# Side-chain changes in a nanobody against a RelE/ParE family toxin

A phenylalanine on a strand near the N-terminus of the target, a bacterial RelE/ParE family toxin, lay among aromatic and aliphatic side chains of the starting nanobody. From there the site extended across neighbouring helices and loops. Every structure and every effect on binding described here was predicted by computation, not measured.

Target sequence: MKPLSFHPEIAIDIKGSYNWYEKQLEGLGKEFLYELENGFEAIQNFPNAWANYQYDFKRYILNKFPFSIIYKESNEEIFIIVVMHNSRKPNYWADRII

Starting nanobody: EVQLVESGGGLVQPGGSLTLSCAASGFTDSPFFMAWYRQAPGKKRELVAGILLGRYTYYADSVKGRFTISRDNAKNSVYLQMNSLRAEDTAVYYCAAADLSSTSGSDIDYWGQGTLVTVSS

This is the structural model for those sequences.
């Protein structure tokens, strides 16, 4: 099973979304985190099972929240590049690719 | 109330090893993200390694395979094992943490005081 690695800005992506959901309803941010952790595990266990996305990346869509985990598998690791709202365009994280 | 205290810095020869420790106190829950940054003279502070959600690790390309971040969940302590040290690893190393309860808008909510690592013959 390949290790998960992540772009350092993922922490910011998660913190921002968590805080927004907690402002809407106490506990909703925790549900969001739970779904993200399940998503990371699903990607790590089955990296080829999810839909192809732009730039040779793949996309895992959360069940209860309008968010996606964008990732890329290499020979050595599974790299998580962004956690983003489904309405966002992919070009805002394009600078993370290089 | 919240404090991050680094230790373990010092002088080491190239190819040597060193373990940095960060003791975290004052958190109600485990910090969401804990990390090591470093700053060499005249350079920007850069992220070296991090632990997200107590599980998922990140390493800068310059340290992959040589450095290992780990966490003692019982103590909220974070460690950086540095192996195969090189002259370019010379820097002040800072422990950093981000807390989900903070609304500051900053990526990092708390910084330690720093510990100097010098890699020199």
């Amino acid at each position: 099973m390949k290790p998960l690695s992540f772009h350092p800005e993922i922490a910011i992506d998660i913190k921002g979304s968590y805080n927004w959901y907690e402002k809407q309803l106490e506990g909703l941010g925790k549900e969001f985190l739970y779904e993200l952790e399940n998503g990371f595990e699903a990607i790590q266990n089955f990296p080829n099972a999810w839909a192809n996305y732009q730039y040779d990346f793949k996309r895992y869509i959360l069940n209860k929240f309008p968010f996606s985990i964008i990732y890329k598998e290499s020979n050595e690791e599974i790299f998580i590049i962004v956690v983003m709202h489904n309405s966002r365009k992919p070009n805002y994280w394009a600078d993370r690719i290089i | 109330e919240v404090q991050l205290v680094e230790s373990g810095g010092g002088l080491v020869q190239p190819g040597g090893s060193l373990t940095l420790s960060c003791a975290a106190s004052g958190f109600t829950d485990s910090p969401f993200f804990m990390a090591w940054y470093r700053q060499a003279p005249g350079k920007k502070r850069e992220l070296v390694a991090g632990i997200l959600l107590g599980r998922y690790t990140y390493y800068a390309d310059s340290v992959k395979g040589r450095f290992t971040i780990s966490r003692d969940n019982a103590k909220n302590s974070v460690y950086l094992q540095m192996n195969s040290l090189r002259a370019e690893d010379t820097a002040v190393y800072y422990c950093a943490a981000a807390d989900l309860s903070s609304t500051s808008g900053s990526d990092i909510d708390y910084w330690g005081q720093g510990t100097l690592v010098t890699v020199s013959s």

That phenylalanine, target F6, was contacted by binder F33 from CDR1 and by binder L52, Y56 and Y58 from CDR2. CDR3 lay along the helix bearing target I12, K15, Y18 and N19. Each mutant was compared with the parent sequence, meaning the best design up to that point.

## F32M

In CDR1, binder F32 rested against target A11, I14 and K15. Replacing it with methionine was expected to leave affinity about the same, and the change was not kept. Of those partners, methionine retained only A11. A flexible hydrophobic side chain apparently sufficed here despite its narrower contact.

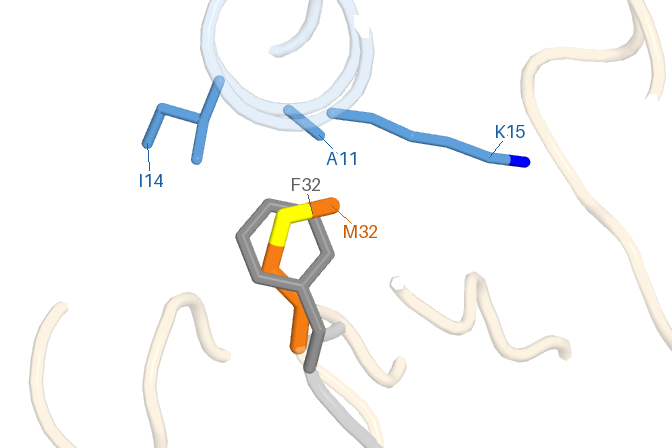
Close-up of F32M, with the old side chain in gray, the new one in orange and target A11, I14 and K15 in blue. Only one of the repeated predictions is pictured each time, with dashes for its possible hydrogen bonds; the discussion ignores those that don't recur across predictions.

## S104T

Binder S104, a CDR3 residue that only grazed target K15, became threonine. No real difference in affinity was expected, so serine stayed. Threonine was equally peripheral, and its added methyl group probably had little to pack against.

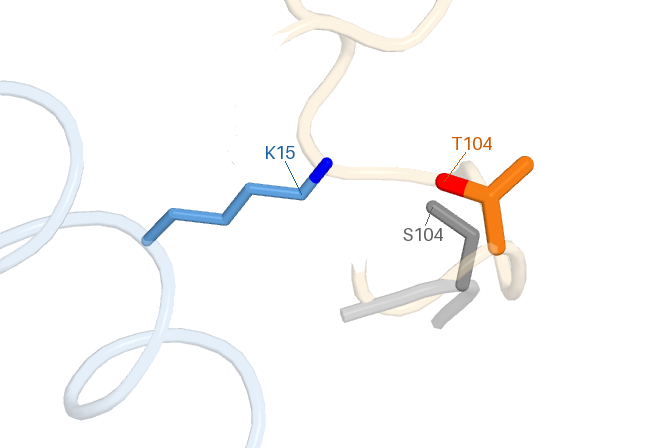
Close-up of S104T beside target K15.

## D99S

Serine replaced binder D99, another CDR3 residue in marginal contact with target K15. The change was expected to enhance affinity, and this mutant became the parent sequence. Serine was just as marginal, so direct contacts did not explain the gain. Removing a carboxylate may have eased repulsion among the loop's aspartates or lowered the cost of shedding water.

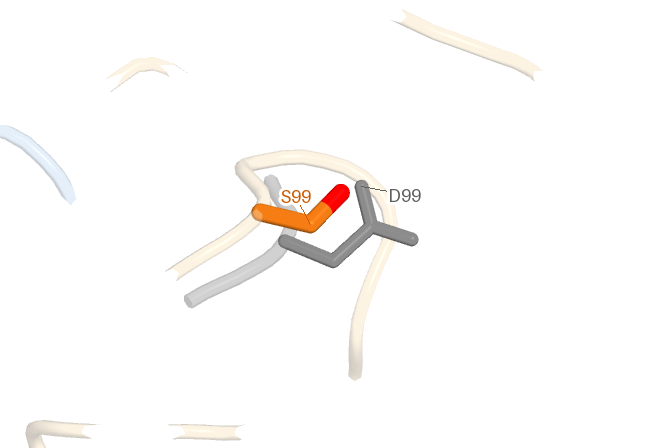
Close-up of D99S, with no target residue near enough to be drawn.

## A98D

At the base of CDR3, binder A98 had no stable contact with the target. Aspartate in its place was expected to reduce affinity and was discarded. It formed a salt bridge with target K15, and binder L52 gained target A11, but binder F33, L52 and L53 lost target F6, I14 and F40, respectively. The new charge pair seemingly did not repay the disturbed hydrophobic packing.

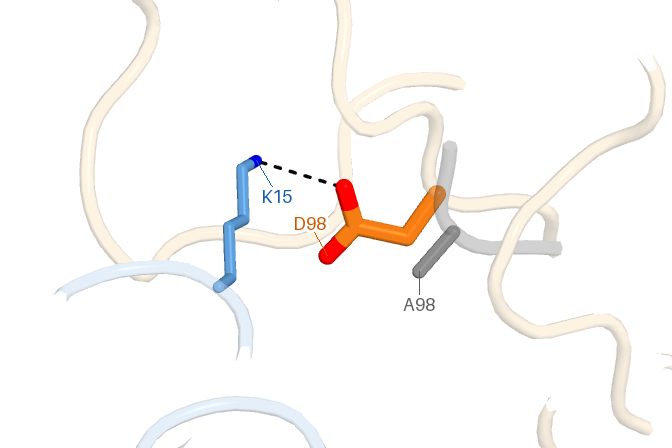
Close-up of A98D with target K15.

## L52I

Binder L52 in CDR2, which lay against target F6 and I14, was exchanged for its isomer isoleucine. Reduced affinity was expected, and leucine was retained. Isoleucine held target F6 but touched I10 instead of I14, while binder F33 lost target F6 and binder L53 lost target L33 and F40. Branching next to the backbone probably fitted this hydrophobic patch less well.

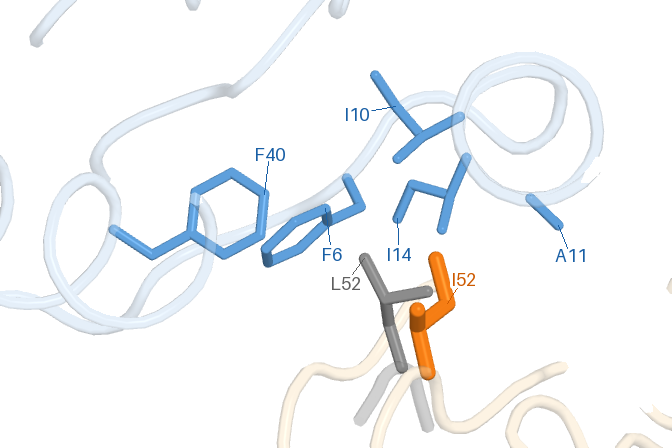
Close-up of L52I among target F6, I10, A11, I14 and F40.

## S102R

In the parent sequence, binder S102 of CDR3 only brushed target K15 and N19. The arginine mutant was expected to bind about as well and was not adopted. Arginine made the same faint contacts, suggesting that its long, charged side chain remained mostly in solvent.

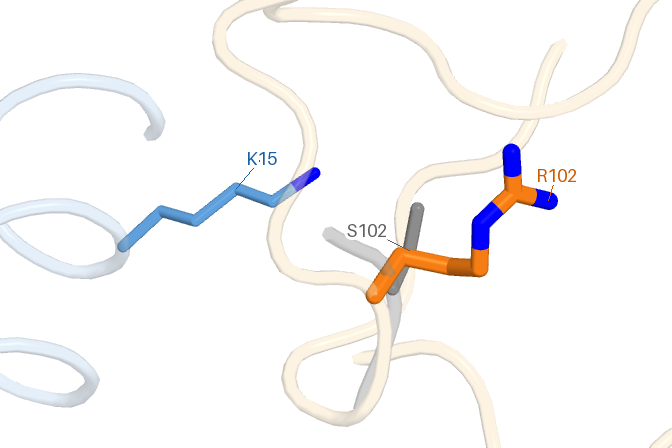
Close-up of S102R near target K15.

## I51R

Arginine was also placed at binder I51, a CDR2 residue that scarcely reached target F6. This change was expected to reduce affinity and was dropped. Arginine found no lasting partner, although binder L52 gained target A11. The contacts offered little explanation, but this position commonly faces into the nanobody fold, where a charge could unsettle CDR2.

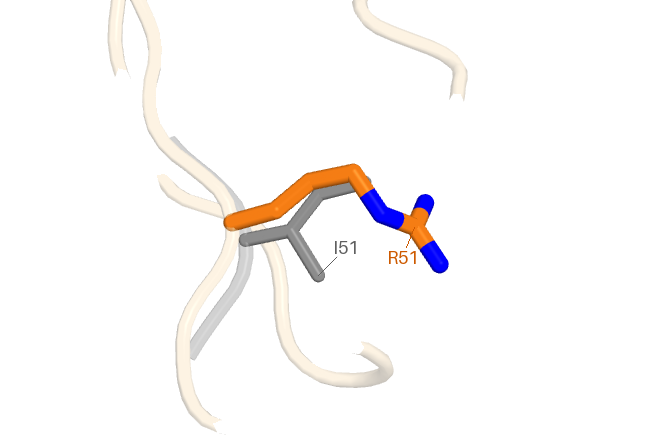
Close-up of I51R, with no target residue close enough to show.

## L100K

Binder L100 in CDR3 packed against target K15 and Y18 before its change to lysine. Expected affinity fell, and the parent sequence stood. Lysine kept only target Y18. Nearby packing shifted: binder F32 traded target A11 for Y18 and L33, and binder F33 and L53 lost target F6 and F40, respectively. A positive charge was plausibly unwelcome on a largely nonpolar surface beside target K15.

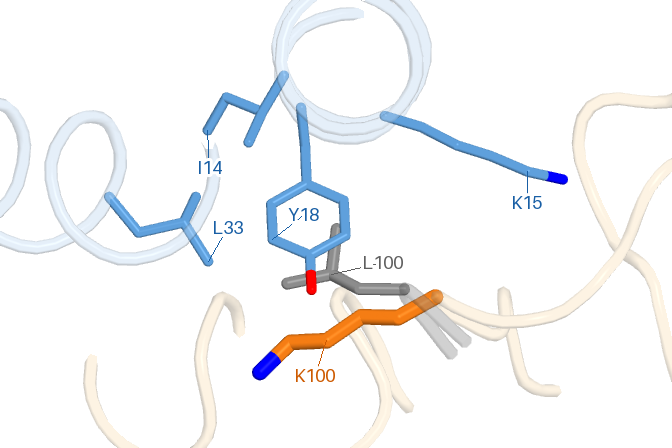
Close-up of L100K with target I14, K15, Y18 and L33.

## L100W

Tryptophan then replaced the same binder leucine, which touched target K15 and Y18. Affinity was expected to be essentially unchanged, so leucine remained. The indole kept both partners and added target I14 and L33, while binder R55 formed a salt bridge with target E37. However, binder F32, F33 and L53 lost target I14, F6 and F40, respectively. The position appeared to accept hydrophobic bulk, with gains and losses roughly cancelling.

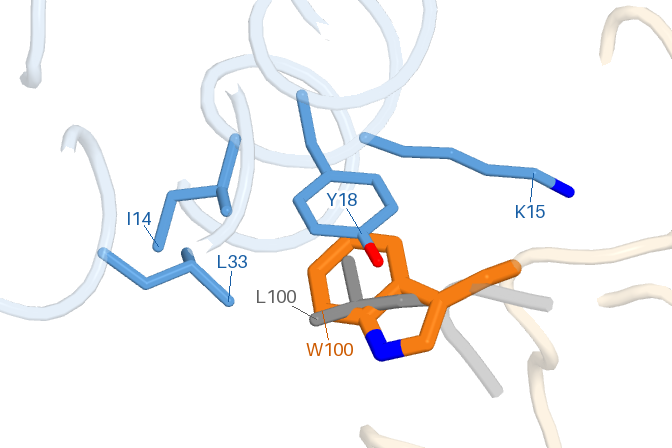
Close-up of L100W with target I14, K15, Y18 and L33.

## T57L

Binder T57 in CDR2 skirted the target strand at L4, S5 and F6. A change to leucine was expected to have little effect on affinity and was not carried forward. Leucine met the same residues just as lightly, so its extra hydrophobic surface probably went unused.

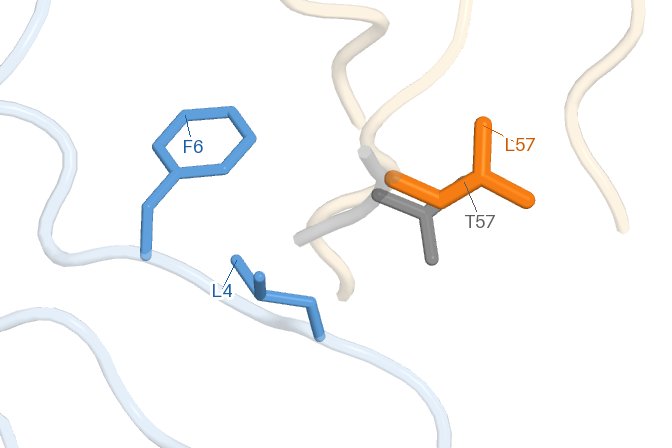
Close-up of T57L alongside target L4 and F6.

## L52F

Phenylalanine was substituted for binder L52, whose partners were target F6 and I14. Enhanced affinity was expected, and the parent sequence became D99S+L52F. The ring kept both contacts and reached target A11 and F40 as well. Binder F33 gained target I12, binder Y58 gained target A11, and binder S99 made a backbone hydrogen bond to target K15. Binder F33 did lose target F6, and binder L53 lost target L33 and F40, but a broad, flat ring probably filled the space between strand and helices well enough to outweigh this.

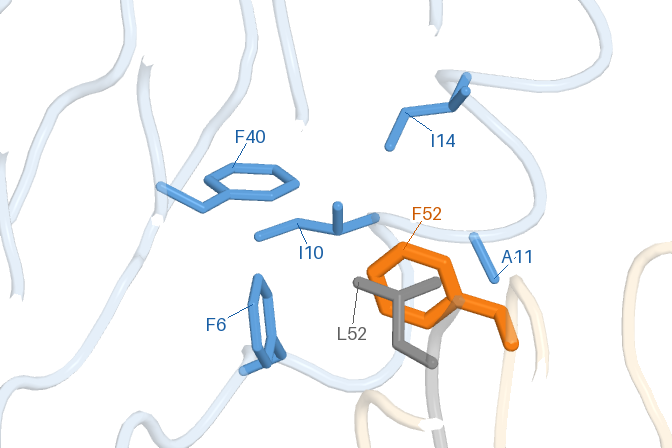
Close-up of L52F among target F6, I10, A11, I14 and F40.

## S102D

Binder S102, still at the fringe of target K15 and N19, was changed to aspartate. With no appreciable shift in affinity expected, serine was kept. Aspartate only grazed target K15 and formed no salt bridge. Tolerance of either charge suggested an exposed position.

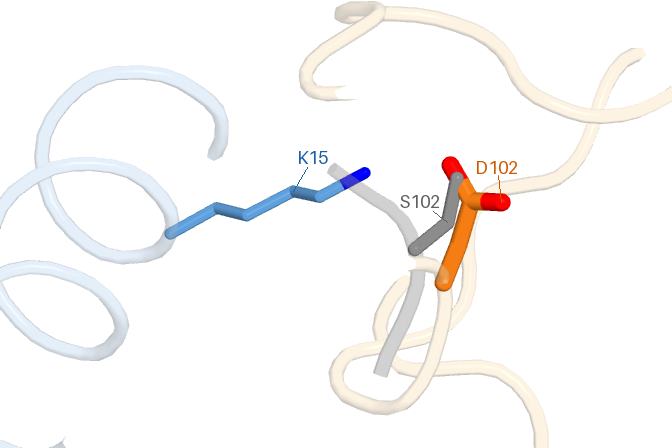
Close-up of S102D near target K15.

## Y56P

In CDR2, binder Y56 covered target L4, F6 and F40. Proline here was expected to reduce affinity sharply and was rejected. The mutant could not be placed reliably on the target, leaving its contacts unknown. Proline removes the aromatic ring and constrains the backbone, and either effect could have disrupted the fit of CDR2.

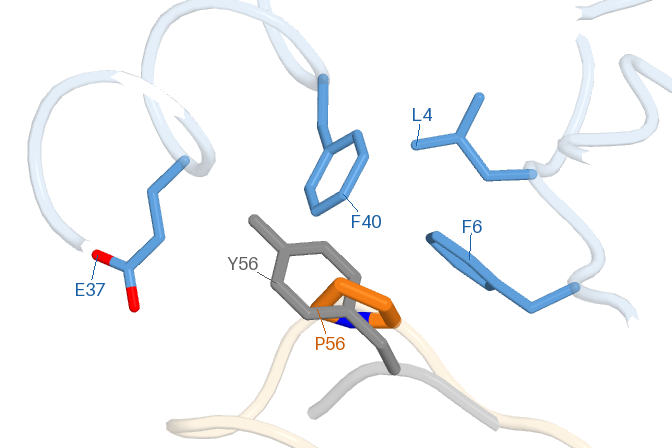
Close-up of Y56P with target L4, F6, E37 and F40.

## T57I

Isoleucine replaced binder T57, which now lightly touched target S5 and F6. The mutant was expected to match the parent sequence in affinity and was set aside. Its backbone formed a hydrogen bond with that of target F6, while binder F33 lost target A11. Such a bond needs no particular side chain, consistent with the similar results for threonine, leucine and isoleucine.

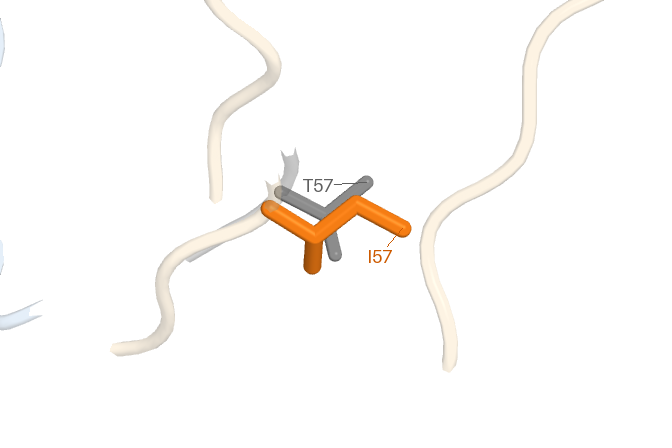
Close-up of T57I, with no target residue within drawing range.

## F52V

Binder F52, in contact with target F6, A11, I14 and F40, became valine. A large reduction in affinity was expected, and phenylalanine stayed. Valine made only a glancing contact with target I14, and binder F33 and Y58 lost target I12 and A11, respectively. Branched like isoleucine but shorter, it probably left the hydrophobic space unfilled.

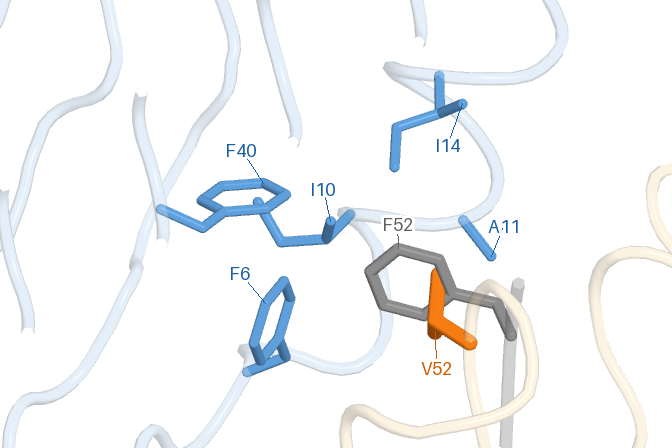
Close-up of F52V among target F6, I10, A11, I14 and F40.

## D107Y

Binder D107 in CDR3 sat against target I12. Changing it to tyrosine was expected to reduce affinity greatly, so the parent sequence was retained. Tyrosine touched target E9 as well as I12, and binder S102 gained a backbone hydrogen bond to target N19. Yet binder F33 lost target I12, and binder F52 and Y58 both lost target A11. The bulky ring may have wedged the helix away from the central packing.

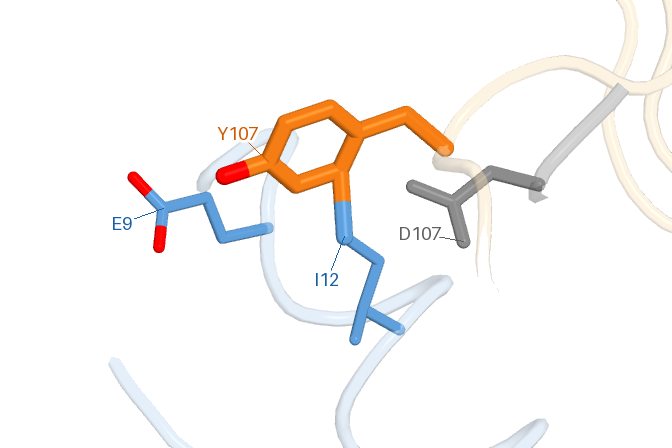
Close-up of D107Y with target E9 and I12.

## F33I

In CDR1, binder F33 now lay on target A11 and I12, and it was replaced by isoleucine. This change was expected to enhance affinity, making D99S+L52F+F33I the parent sequence. Isoleucine had the same partners, so the contacts alone did not account for the improvement. A smaller hydrophobic side chain may have sat more comfortably against the helix, which also accommodated binder F52.

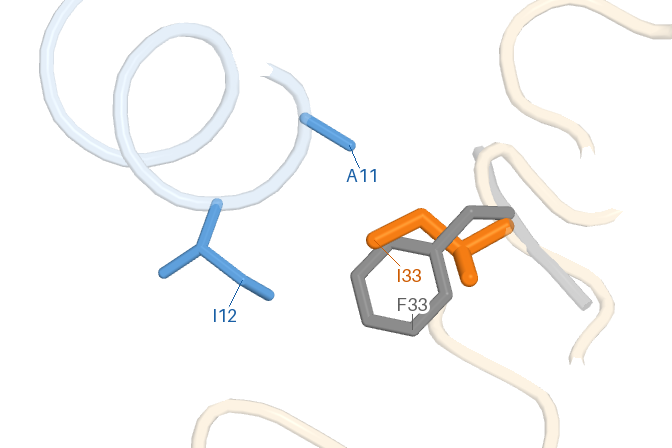
Close-up of F33I against target A11 and I12.

## F52K

Lysine took the place of binder F52, which spanned target F6, A11, I14 and F40. Expected affinity dropped steeply, and the change was discarded. No dependable bound arrangement emerged. Burying a charge among these nonpolar residues would probably be costly, in addition to the loss of the ring.

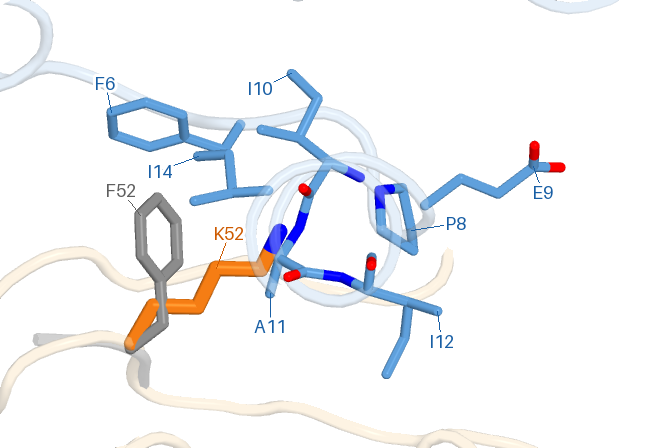
Close-up of F52K laid onto the earlier design's pose, with target F6, P8, E9, I10, A11, I12 and I14.

## I33W

Binder I33, resting on target A11 and I12, was changed to tryptophan. The change was expected to reduce affinity severely, and isoleucine was kept. Tryptophan retained only target A11. Binder Y56 and L100 gained target E37 and K15, respectively, but binder F32, F52 and Y58 lost target K15, A11 and F6. The order of isoleucine, then phenylalanine, then tryptophan suggested that room here was limited.

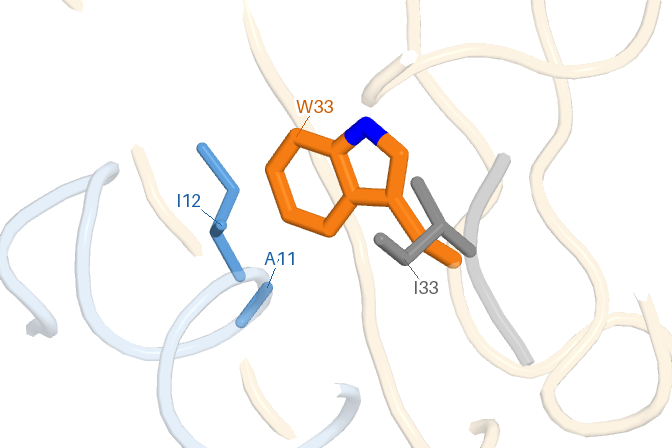
Close-up of I33W against target A11 and I12.

## D99S+L52F+F33I and the preferences of the site

The best design overall was D99S+L52F+F33I. Together these changes were expected to enhance affinity greatly over the starting nanobody, and the interface was modelled with confidence.

Final sequence: EVQLVESGGGLVQPGGSLTLSCAASGFTDSPFIMAWYRQAPGKKRELVAGIFLGRYTYYADSVKGRFTISRDNAKNSVYLQMNSLRAEDTAVYYCAAASLSSTSGSDIDYWGQGTLVTVSS

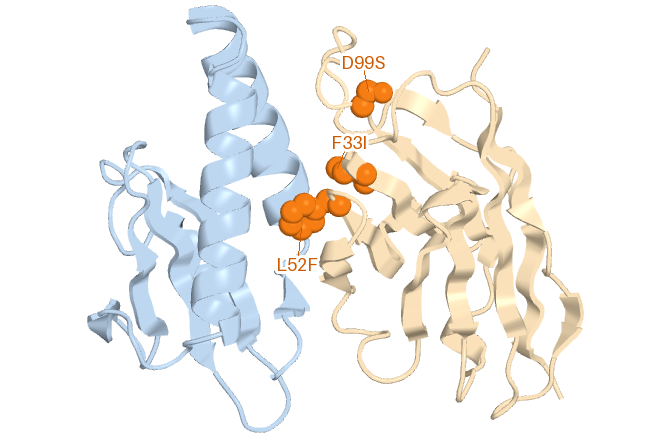
The whole final complex, with the target in pale blue, the binder in pale orange and the side chains that differ from the start as orange spheres.

The predictions favored an aromatic CDR2 centred on target F6. Binder F52 bridged target F6, A11, I14 and F40, flanked by binder Y56 on target L4, F6 and F40 and binder Y58 on target F6, P8 and A11. Along the helix, they favored a compact hydrophobic residue at binder position 33, nonpolar side chains at 32 and 100, serine over aspartate at 99, and aspartate over tyrosine at 107. Modelled salt bridges joined binder R55, K64 and D109 to target E37, E77 and K15, respectively, although no mutant tested those binder positions. Binder positions 57, 102 and 104 were indifferent to the changes tried.

The predictions disfavored β-branched or charged residues at binder position 52, proline at 56, large rings at 33 and 107, and the charges introduced at 51, 98 and 100. A new contact generally brought no predicted benefit when it displaced existing packing, unless it filled the hydrophobic space beside target F6.